Designing a minibinder for a Roadblock/LAMTOR2 domain

A protein surface that mixes greasy side chains, exposed loop backbone and positive charges poses a chemical problem: a binder must cover the nonpolar parts without stripping water from polar groups it cannot satisfy. The target here, a Roadblock/LAMTOR2 domain-containing protein from a Euryarchaeota archaeon, has such a surface.

Target sequence: MIRSERMVRGRTTSMMEDPPLEIRVPSADDAMGRTLDLLANEITSVRALVVGDRSGLPIASAFRSPTSLTTTAMATLALSAATKVTSSLNLPDPTDILIEAGTSRVLVRLLGNGFTLTSVFSLDENLGLVKLAMEARGREIREILDEMA

Starting minibinder, 91 residues: RFKLEGYSEEIYERIVKRLHRRVVEELEEENGEEFSREDRVGLLVIILFGDEEFIKIIAKKFGKDPDELIERIEEREEEVVEEVEEELEEQ

A model of the two together, with the target as the first chain:
Amino acid sequence: MIRSERMVRGRTTSMMEDPPLEIRVPSADDAMGRTLDLLANEITSVRALVVGDRSGLPIASAFRSPTSLTTTAMATLALSAATKVTSSLNLPDPTDILIEAGTSRVLVRLLGNGFTLTSVFSLDENLGLVKLAMEARGREIREILDEMA
Amino acid sequence: RFKLEGYSEEIYERIVKRLHRRVVEELEEENGEEFSREDRVGLLVIILFGDEEFIKIIAKKFGKDPDELIERIEEREEEVVEEVEEELEEQ
């Protein structure tokens, strides 16, 4: 039987649907951390901000939270499903997924090569400004990831 | 024999990443075929949530029954936890 650290039902659902008050911790002093900090300042209500690899594993996050793993895993799964939708309709691969859930939004941006940038924020945010910030910071993050390769 | 309860998010993430990689590599070697992106995500969902649907899907794809896949993951998890705990004690 798989161990309890998987925490299947309660923690994941509760953390996504009832956003907790999380303490934002400044990211590391490297370029990735600085970029995520800048983005977190641009989206003032943000509660999760995570860079994920193509398997859905987190590479970097702007918050100390057990939700980072579940956030990137679910975001990557959602992108896989969205890709099947666009493919079946003969459309290009998706660039973004927006999920609205109650008073929260989840925006997943594909950075290329399977990398993702995911933010969870309040419905009160200006969505257009959030999208612009995610696009700009996403380009910077992708450059950083390319340099690490 | 420490449990993950009380570990920081960083330690928990290290364990999950290492576990995921180790199981992927082991199954790829046995089957001679690379995990697709969907397979990698499915395995991650199994590790994080114990999702029964993904257990069945992944087990079938790699020629295992679901109990064999679960047992493998649990055994690798025990190994990975011990490795990470040893690394923490050296610091």

All structures and binding outcomes here are predicted rather than measured. Each candidate mutates the incumbent, the best binder so far. The starting design has no dependable placement on the target.

Q: Keep, cut or indifferent: isoleucine 47 to alanine with phenylalanine 49 to tyrosine?

A: Cut; predicted binding worsens. These mutations shrink one side chain on the binder's second helix and add a hydroxyl to another. Neither design docks convincingly, so contacts cannot explain the difference.

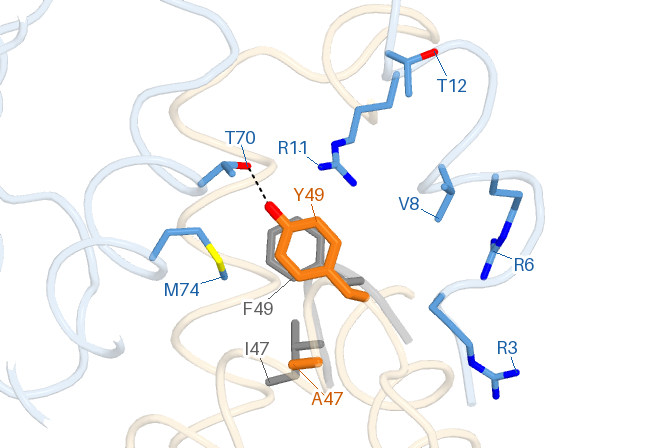
Isoleucine 47 to alanine and phenylalanine 49 to tyrosine, with old side chains gray, new ones orange and target residues, including Thr70 and Met74, blue. Only one of the repeated predictions is pictured each time, with dashes for its possible hydrogen bonds; the text counts only contacts that most of the models share.

Q: How does binding fare with glutamate 9 to tyrosine and leucine 43 to valine?

A: It is predicted to improve, and this candidate becomes the incumbent. A defined pose emerges, with Tyr9 on the binder's first helix lying against target Arg64, Ser65 and Pro66. Binder Val43 makes no lasting contact, so the ring is the likelier contributor, though neither mutation is tested alone.

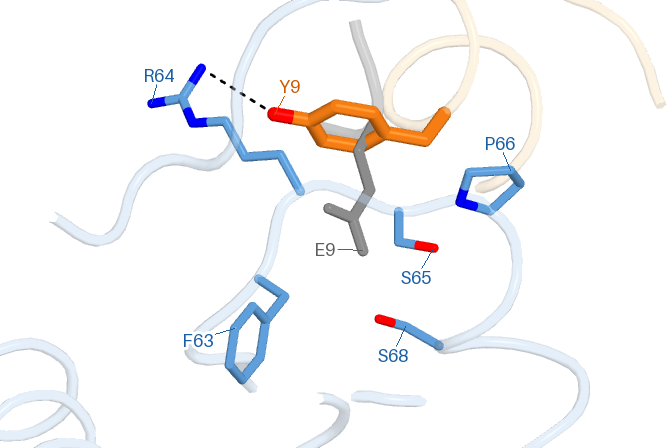
Glutamate 9 to tyrosine, with target Arg64, Ser65 and Pro66.

Q: Is glutamate 10 to aspartate, with leucine 44 to asparagine and valine 45 to isoleucine, an upgrade?

A: Yes, a predicted upgrade, and all three carry forward. Binder position 10, previously unengaged, forms a salt bridge with target Arg64. Where binder Leu44 rested on target Gly56, Leu57 and Ala73, Asn44 keeps the Leu57 contact and hydrogen-bonds to the backbone of Ser55 and Gly56, a natural role for an amide. Binder Val45 only grazed target Met74 and Leu77, whereas Ile45 sits against Ala73. The pose also shifts, trading contacts elsewhere, so credit cannot be divided.

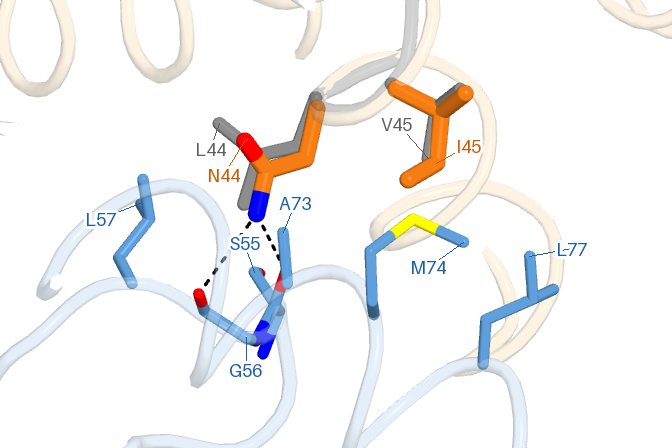
Leucine 44 to asparagine and valine 45 to isoleucine, with target Ser55, Gly56 and Ala73, the old binder overlaid on the new pose.

Q: Could asparagine 44 to methionine, leucine 48 to histidine and glutamate 77 to asparagine weaken the interaction?

A: Yes, predicted binding weakens greatly, and no reliable pose remains. The incumbent's Asn44 bonds to the target's loop, its Leu48 touches target Leu69, and its Glu77 pairs with target Arg9. Losing any of these could matter.

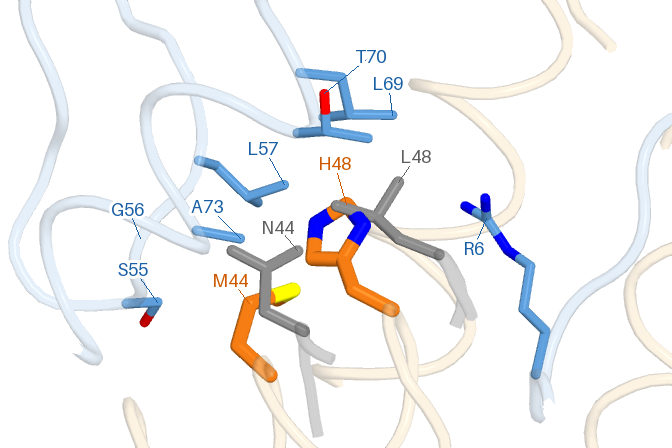
Asparagine 44 to methionine and leucine 48 to histidine, with target Ser55, Gly56 and Leu69.

Q: What do arginine 1 to methionine, lysine 17 to arginine and isoleucine 45 to threonine mean for target engagement?

A: Much weaker engagement is expected, with docking now uncertain. Binder Arg1 only brushed target Arg3, but Lys17 lay against target Leu57 and Pro58 and bonded to the latter's backbone. Arginine may fit there poorly, or threonine may be too small and polar to replace Ile45 against target Ala73.

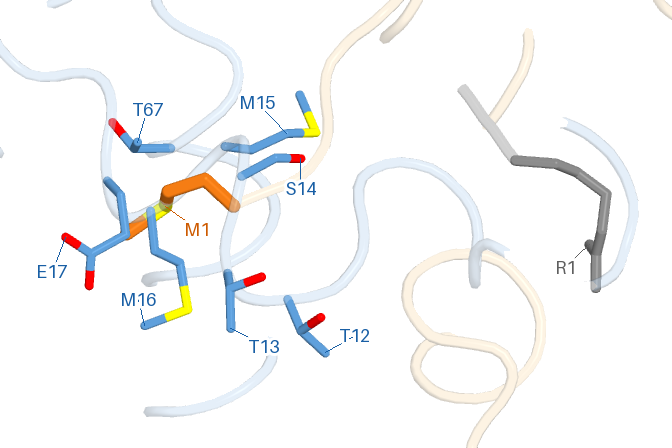
Arginine 1 to methionine, overlaid on the earlier pose, with target Thr12 through Glu17.

Q: Good or bad for binding: arginine 37 to aspartate?

A: Good, by prediction, and it is kept. Binder Arg37 skimmed target Arg54 and nearby residues, whereas Asp37 settles against Arg54 in a salt bridge. This lone mutation plausibly turns repulsion into attraction. The pose adjusts too, bringing binder Leu4 onto target Met7.

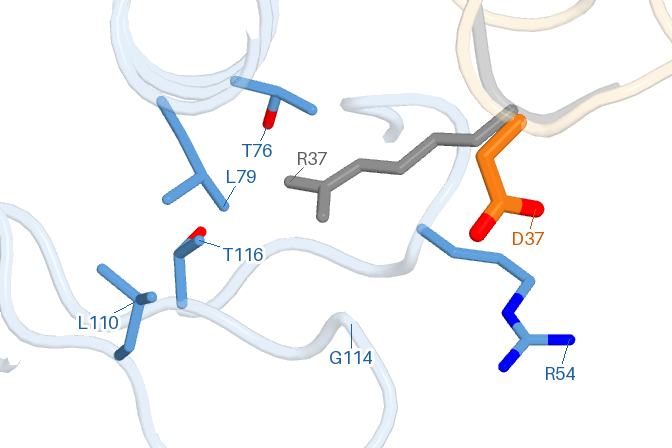
Arginine 37 to aspartate, with target Arg54, Thr76 and Leu79.

Q: Keep, cut or indifferent: leucine 48 to tyrosine?

A: Cut; modelled binding worsens sharply and the binder loses its defined placement. Binder Leu48 meets target Leu69 in a nonpolar contact, where a larger ring tipped with a hydroxyl probably cannot fit.

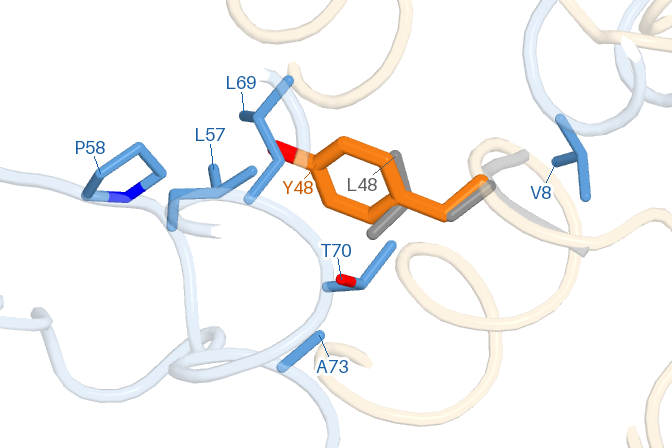
Leucine 48 to tyrosine, overlaid on the earlier pose, with target Leu69, Thr70 and Ala73.

Q: Is binding preserved with isoleucine 46 to lysine, leucine 48 to lysine and glutamate 52 to glycine?

A: No, it is predicted to fall steeply, leaving no credible pose. Binder Ile46 and Glu52 hardly reached the target's amino terminus. A charge in place of Leu48, beside target Leu69, is the obvious suspect, although the other mutations could destabilize the binder's helices.

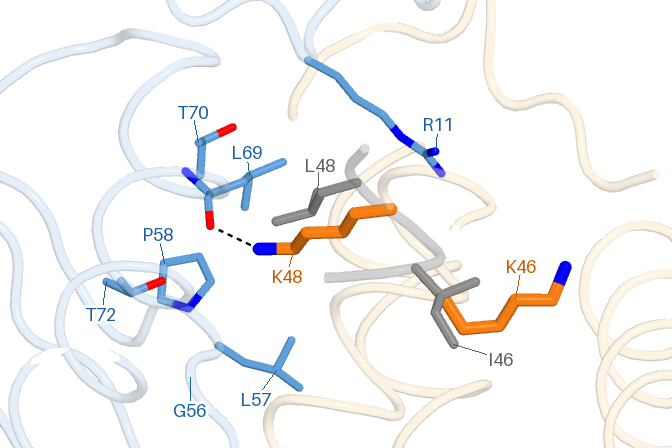
Isoleucine 46 and leucine 48 to lysine, with target Leu57, Leu69 and Thr70.

Q: Is asparagine 44 to glutamate, with glycine 50 to methionine and glutamate 74 to asparagine, an upgrade?

A: No, it is a large computed downgrade, without a settled pose. Binder Gly50 and Glu74 had only glancing contacts with the target's amino terminus. Unlike Asn44, charged glutamate cannot donate hydrogen bonds to the target's backbone, which may explain the loss.

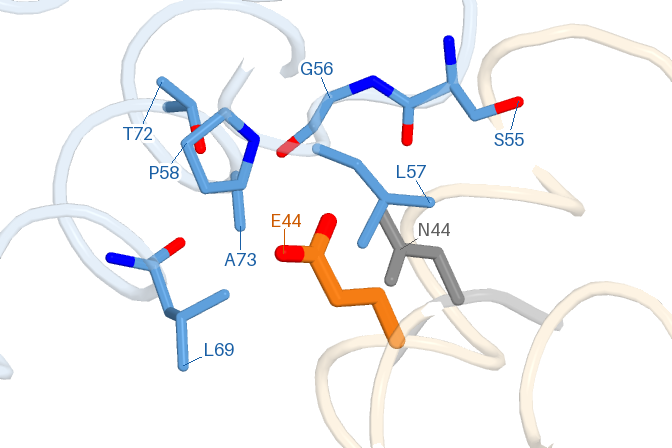
Asparagine 44 to glutamate, with target Ser55, Gly56 and Leu57.

Q: Could glutamate 13 to leucine, glutamate 38 to aspartate and arginine 40 to lysine weaken the interaction?

A: Unlikely; they are predicted to strengthen it, and all join the incumbent. Binder Glu13 touched target Pro58, and Leu13 also reaches Leu69, a better chemical match for that greasy patch. Binder Asp38 retains the salt bridge to target Lys84 and adds a hydrogen bond to Ser80, while position 40 stays against target Ser55. The gains seem to outweigh packing lost at target Met7, and between binder Lys17 and target Pro58, as the pose moves.

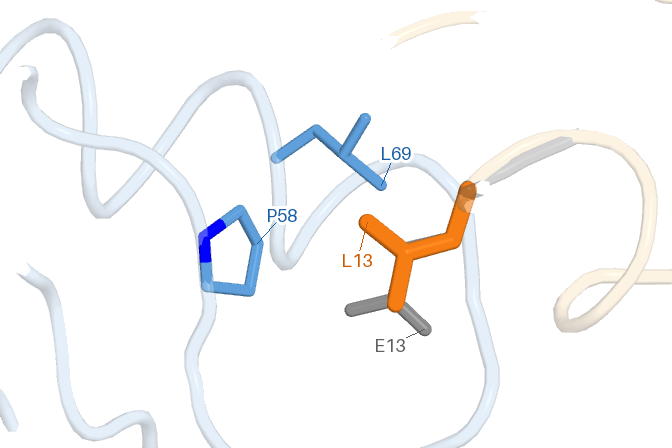
Glutamate 13 to leucine, with target Pro58 and Leu69, the old binder overlaid on the new pose.

Q: What does phenylalanine 35 to leucine do to engagement?

A: Little change is expected, and the incumbent stays. The pose shifts, but neither side chain in this binder loop holds a target contact.

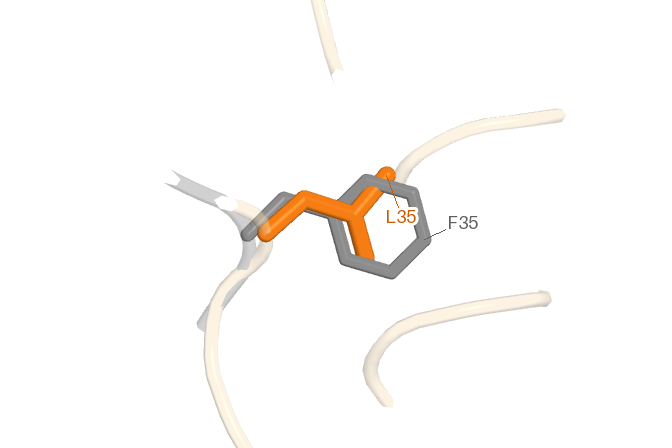
Phenylalanine 35 to leucine, with no target residue close enough to draw.

Q: Good or bad for binding: valine 16 to alanine, isoleucine 45 to leucine and leucine 48 to alanine?

A: Very bad, by prediction, with no trustworthy docking. Binder Val16 and Leu48 both covered target Leu69, and Ile45 had come to rest on target Met74 and Leu77. The alanines probably leave Leu69 underpacked, and altered branching at binder position 45 may add to the cost.

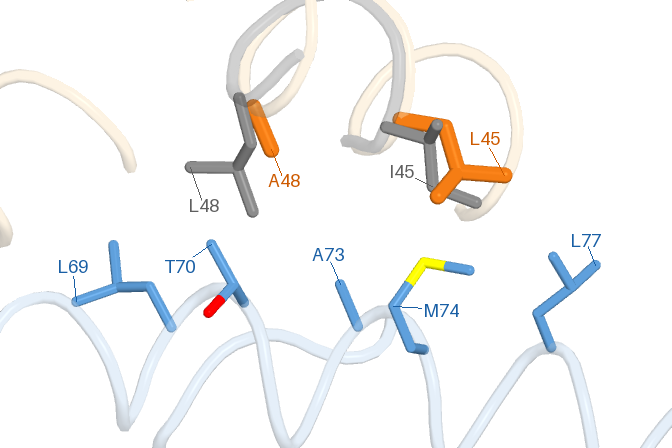
Isoleucine 45 to leucine and leucine 48 to alanine, overlaid on the earlier pose, with target Leu69, Met74 and Leu77.

Q: Keep, cut or indifferent: lysine 40 to leucine, asparagine 44 to valine and leucine 48 to valine?

A: Cut; computed binding is far worse. Binder positions 40 and 48 still touch target Ser55 and Leu69, respectively. Binder Val44 meets target Ser55 and Leu57, but its side chain cannot hydrogen-bond. The pose shifts, and binder Tyr9, Leu13 and Val16 all leave target Leu69, suggesting that the lost bonds help align the interface.

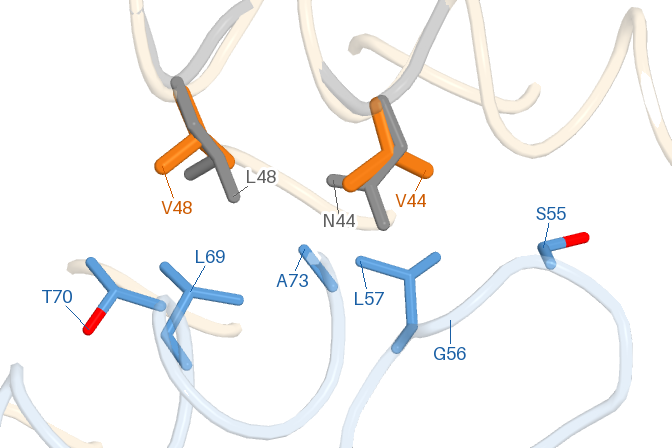
Asparagine 44 and leucine 48 to valine, with target Ser55, Gly56 and Leu69, the old binder overlaid on the new pose.

Q: Is binding preserved with glutamine 91 to tyrosine?

A: Yes, essentially preserved in the model, though the mutation is not adopted. Despite a shift in pose, the binder's last residue has no stable target partner in either form.

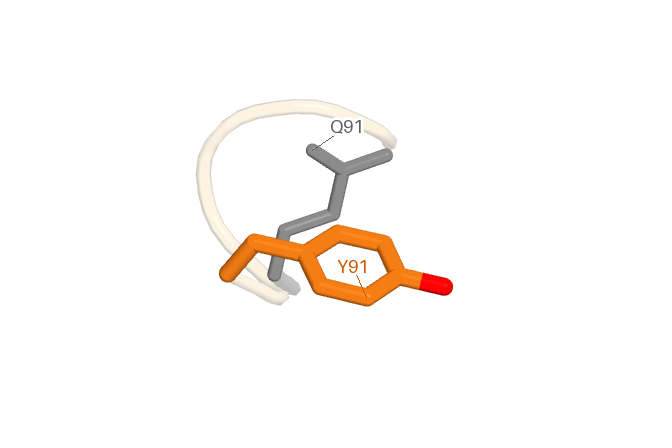
Glutamine 91 to tyrosine, the old binder overlaid on the new pose, with no target residue in range.

Q: Is valine 16 to tyrosine with lysine 17 to leucine an upgrade?

A: No, it is a major predicted downgrade. Binder Tyr16 extends valine's contact with target Leu69 to Leu57 and Pro58, while binder Leu17 keeps target Leu57 but loses the Pro58 backbone bond. In the altered pose, binder Leu4 gains target Pro66, but Leu13, Asp38 and Val41 lose their links to target Leu69, Lys84 and Leu77, respectively. The bulky ring may gain local contact at the wider interface's expense.

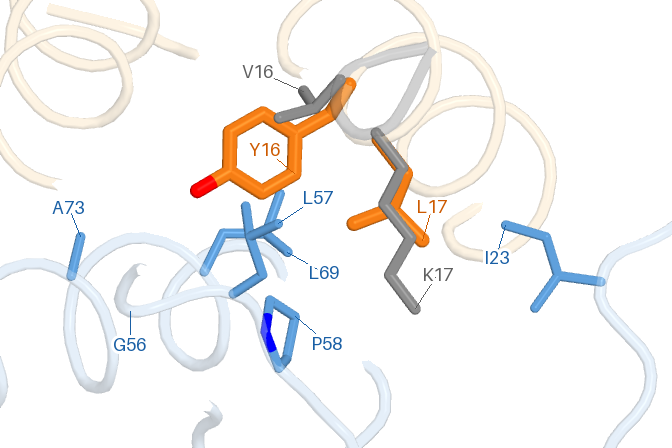
Valine 16 to tyrosine and lysine 17 to leucine, with target Leu57, Pro58 and Leu69, the old binder overlaid on the new pose.

Q: Could serine 8 to aspartate weaken the interaction?

A: Unlikely; predicted binding stays similar, and the incumbent remains. The pose moves, but this binder loop position finds no consistent target contact before or after.

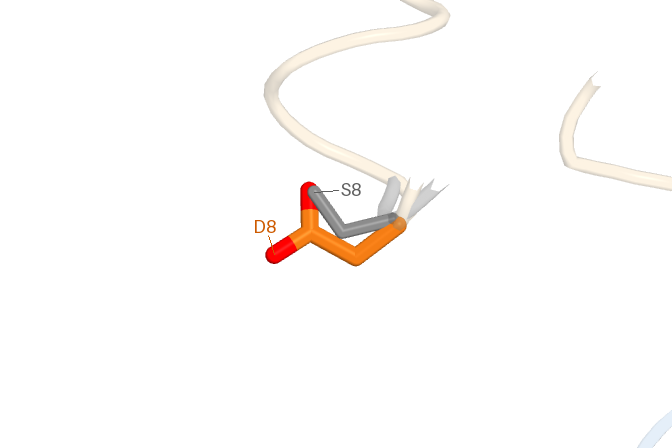
Serine 8 to aspartate, the old binder overlaid on the new pose, with no target residue nearby.

The best design carries Tyr9, Asp10, Leu13, Asp37, Asp38, Lys40, Val43, Asn44 and Ile45. Its interface is confidently modelled, and it is predicted to bind far better than the start.

Final sequence: RFKLEGYSYDIYLRIVKRLHRRVVEELEEENGEEFSDDDKVGVNIIILFGDEEFIKIIAKKFGKDPDELIERIEEREEEVVEEVEEELEEQ

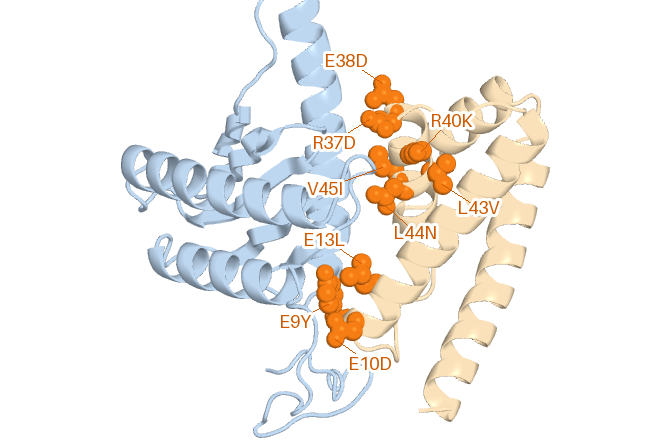
The final complex, with the target pale blue, the binder pale orange and side chains that differ from the start as orange spheres.

The predictions favor a closely fitted nonpolar center. Binder Tyr9, Tyr12, Leu13, Val16 and Leu48 surround target Leu69, while binder Val41, Ile45, Phe49 and Phe54 cover the target's Met74 and Leu77 patch. Beside these, they favor hydrogen-bond donors for exposed target backbone: binder Asn44 for Ser55 and Gly56, and binder Lys17 for Pro58. At the rim, binder aspartates 10, 37 and 38 pair with target Arg64, Arg54 and Lys84.

They disfavor arginine at binder position 37 and tyrosine at 48, each shown by a single mutation. Every other replacement of binder Leu48, and those of Val16, Lys17, Asn44 and Ile45, also fares badly, though only tested in combination. Mutations tried at binder positions 8, 35 and 91, off the interface, offer no predicted gain.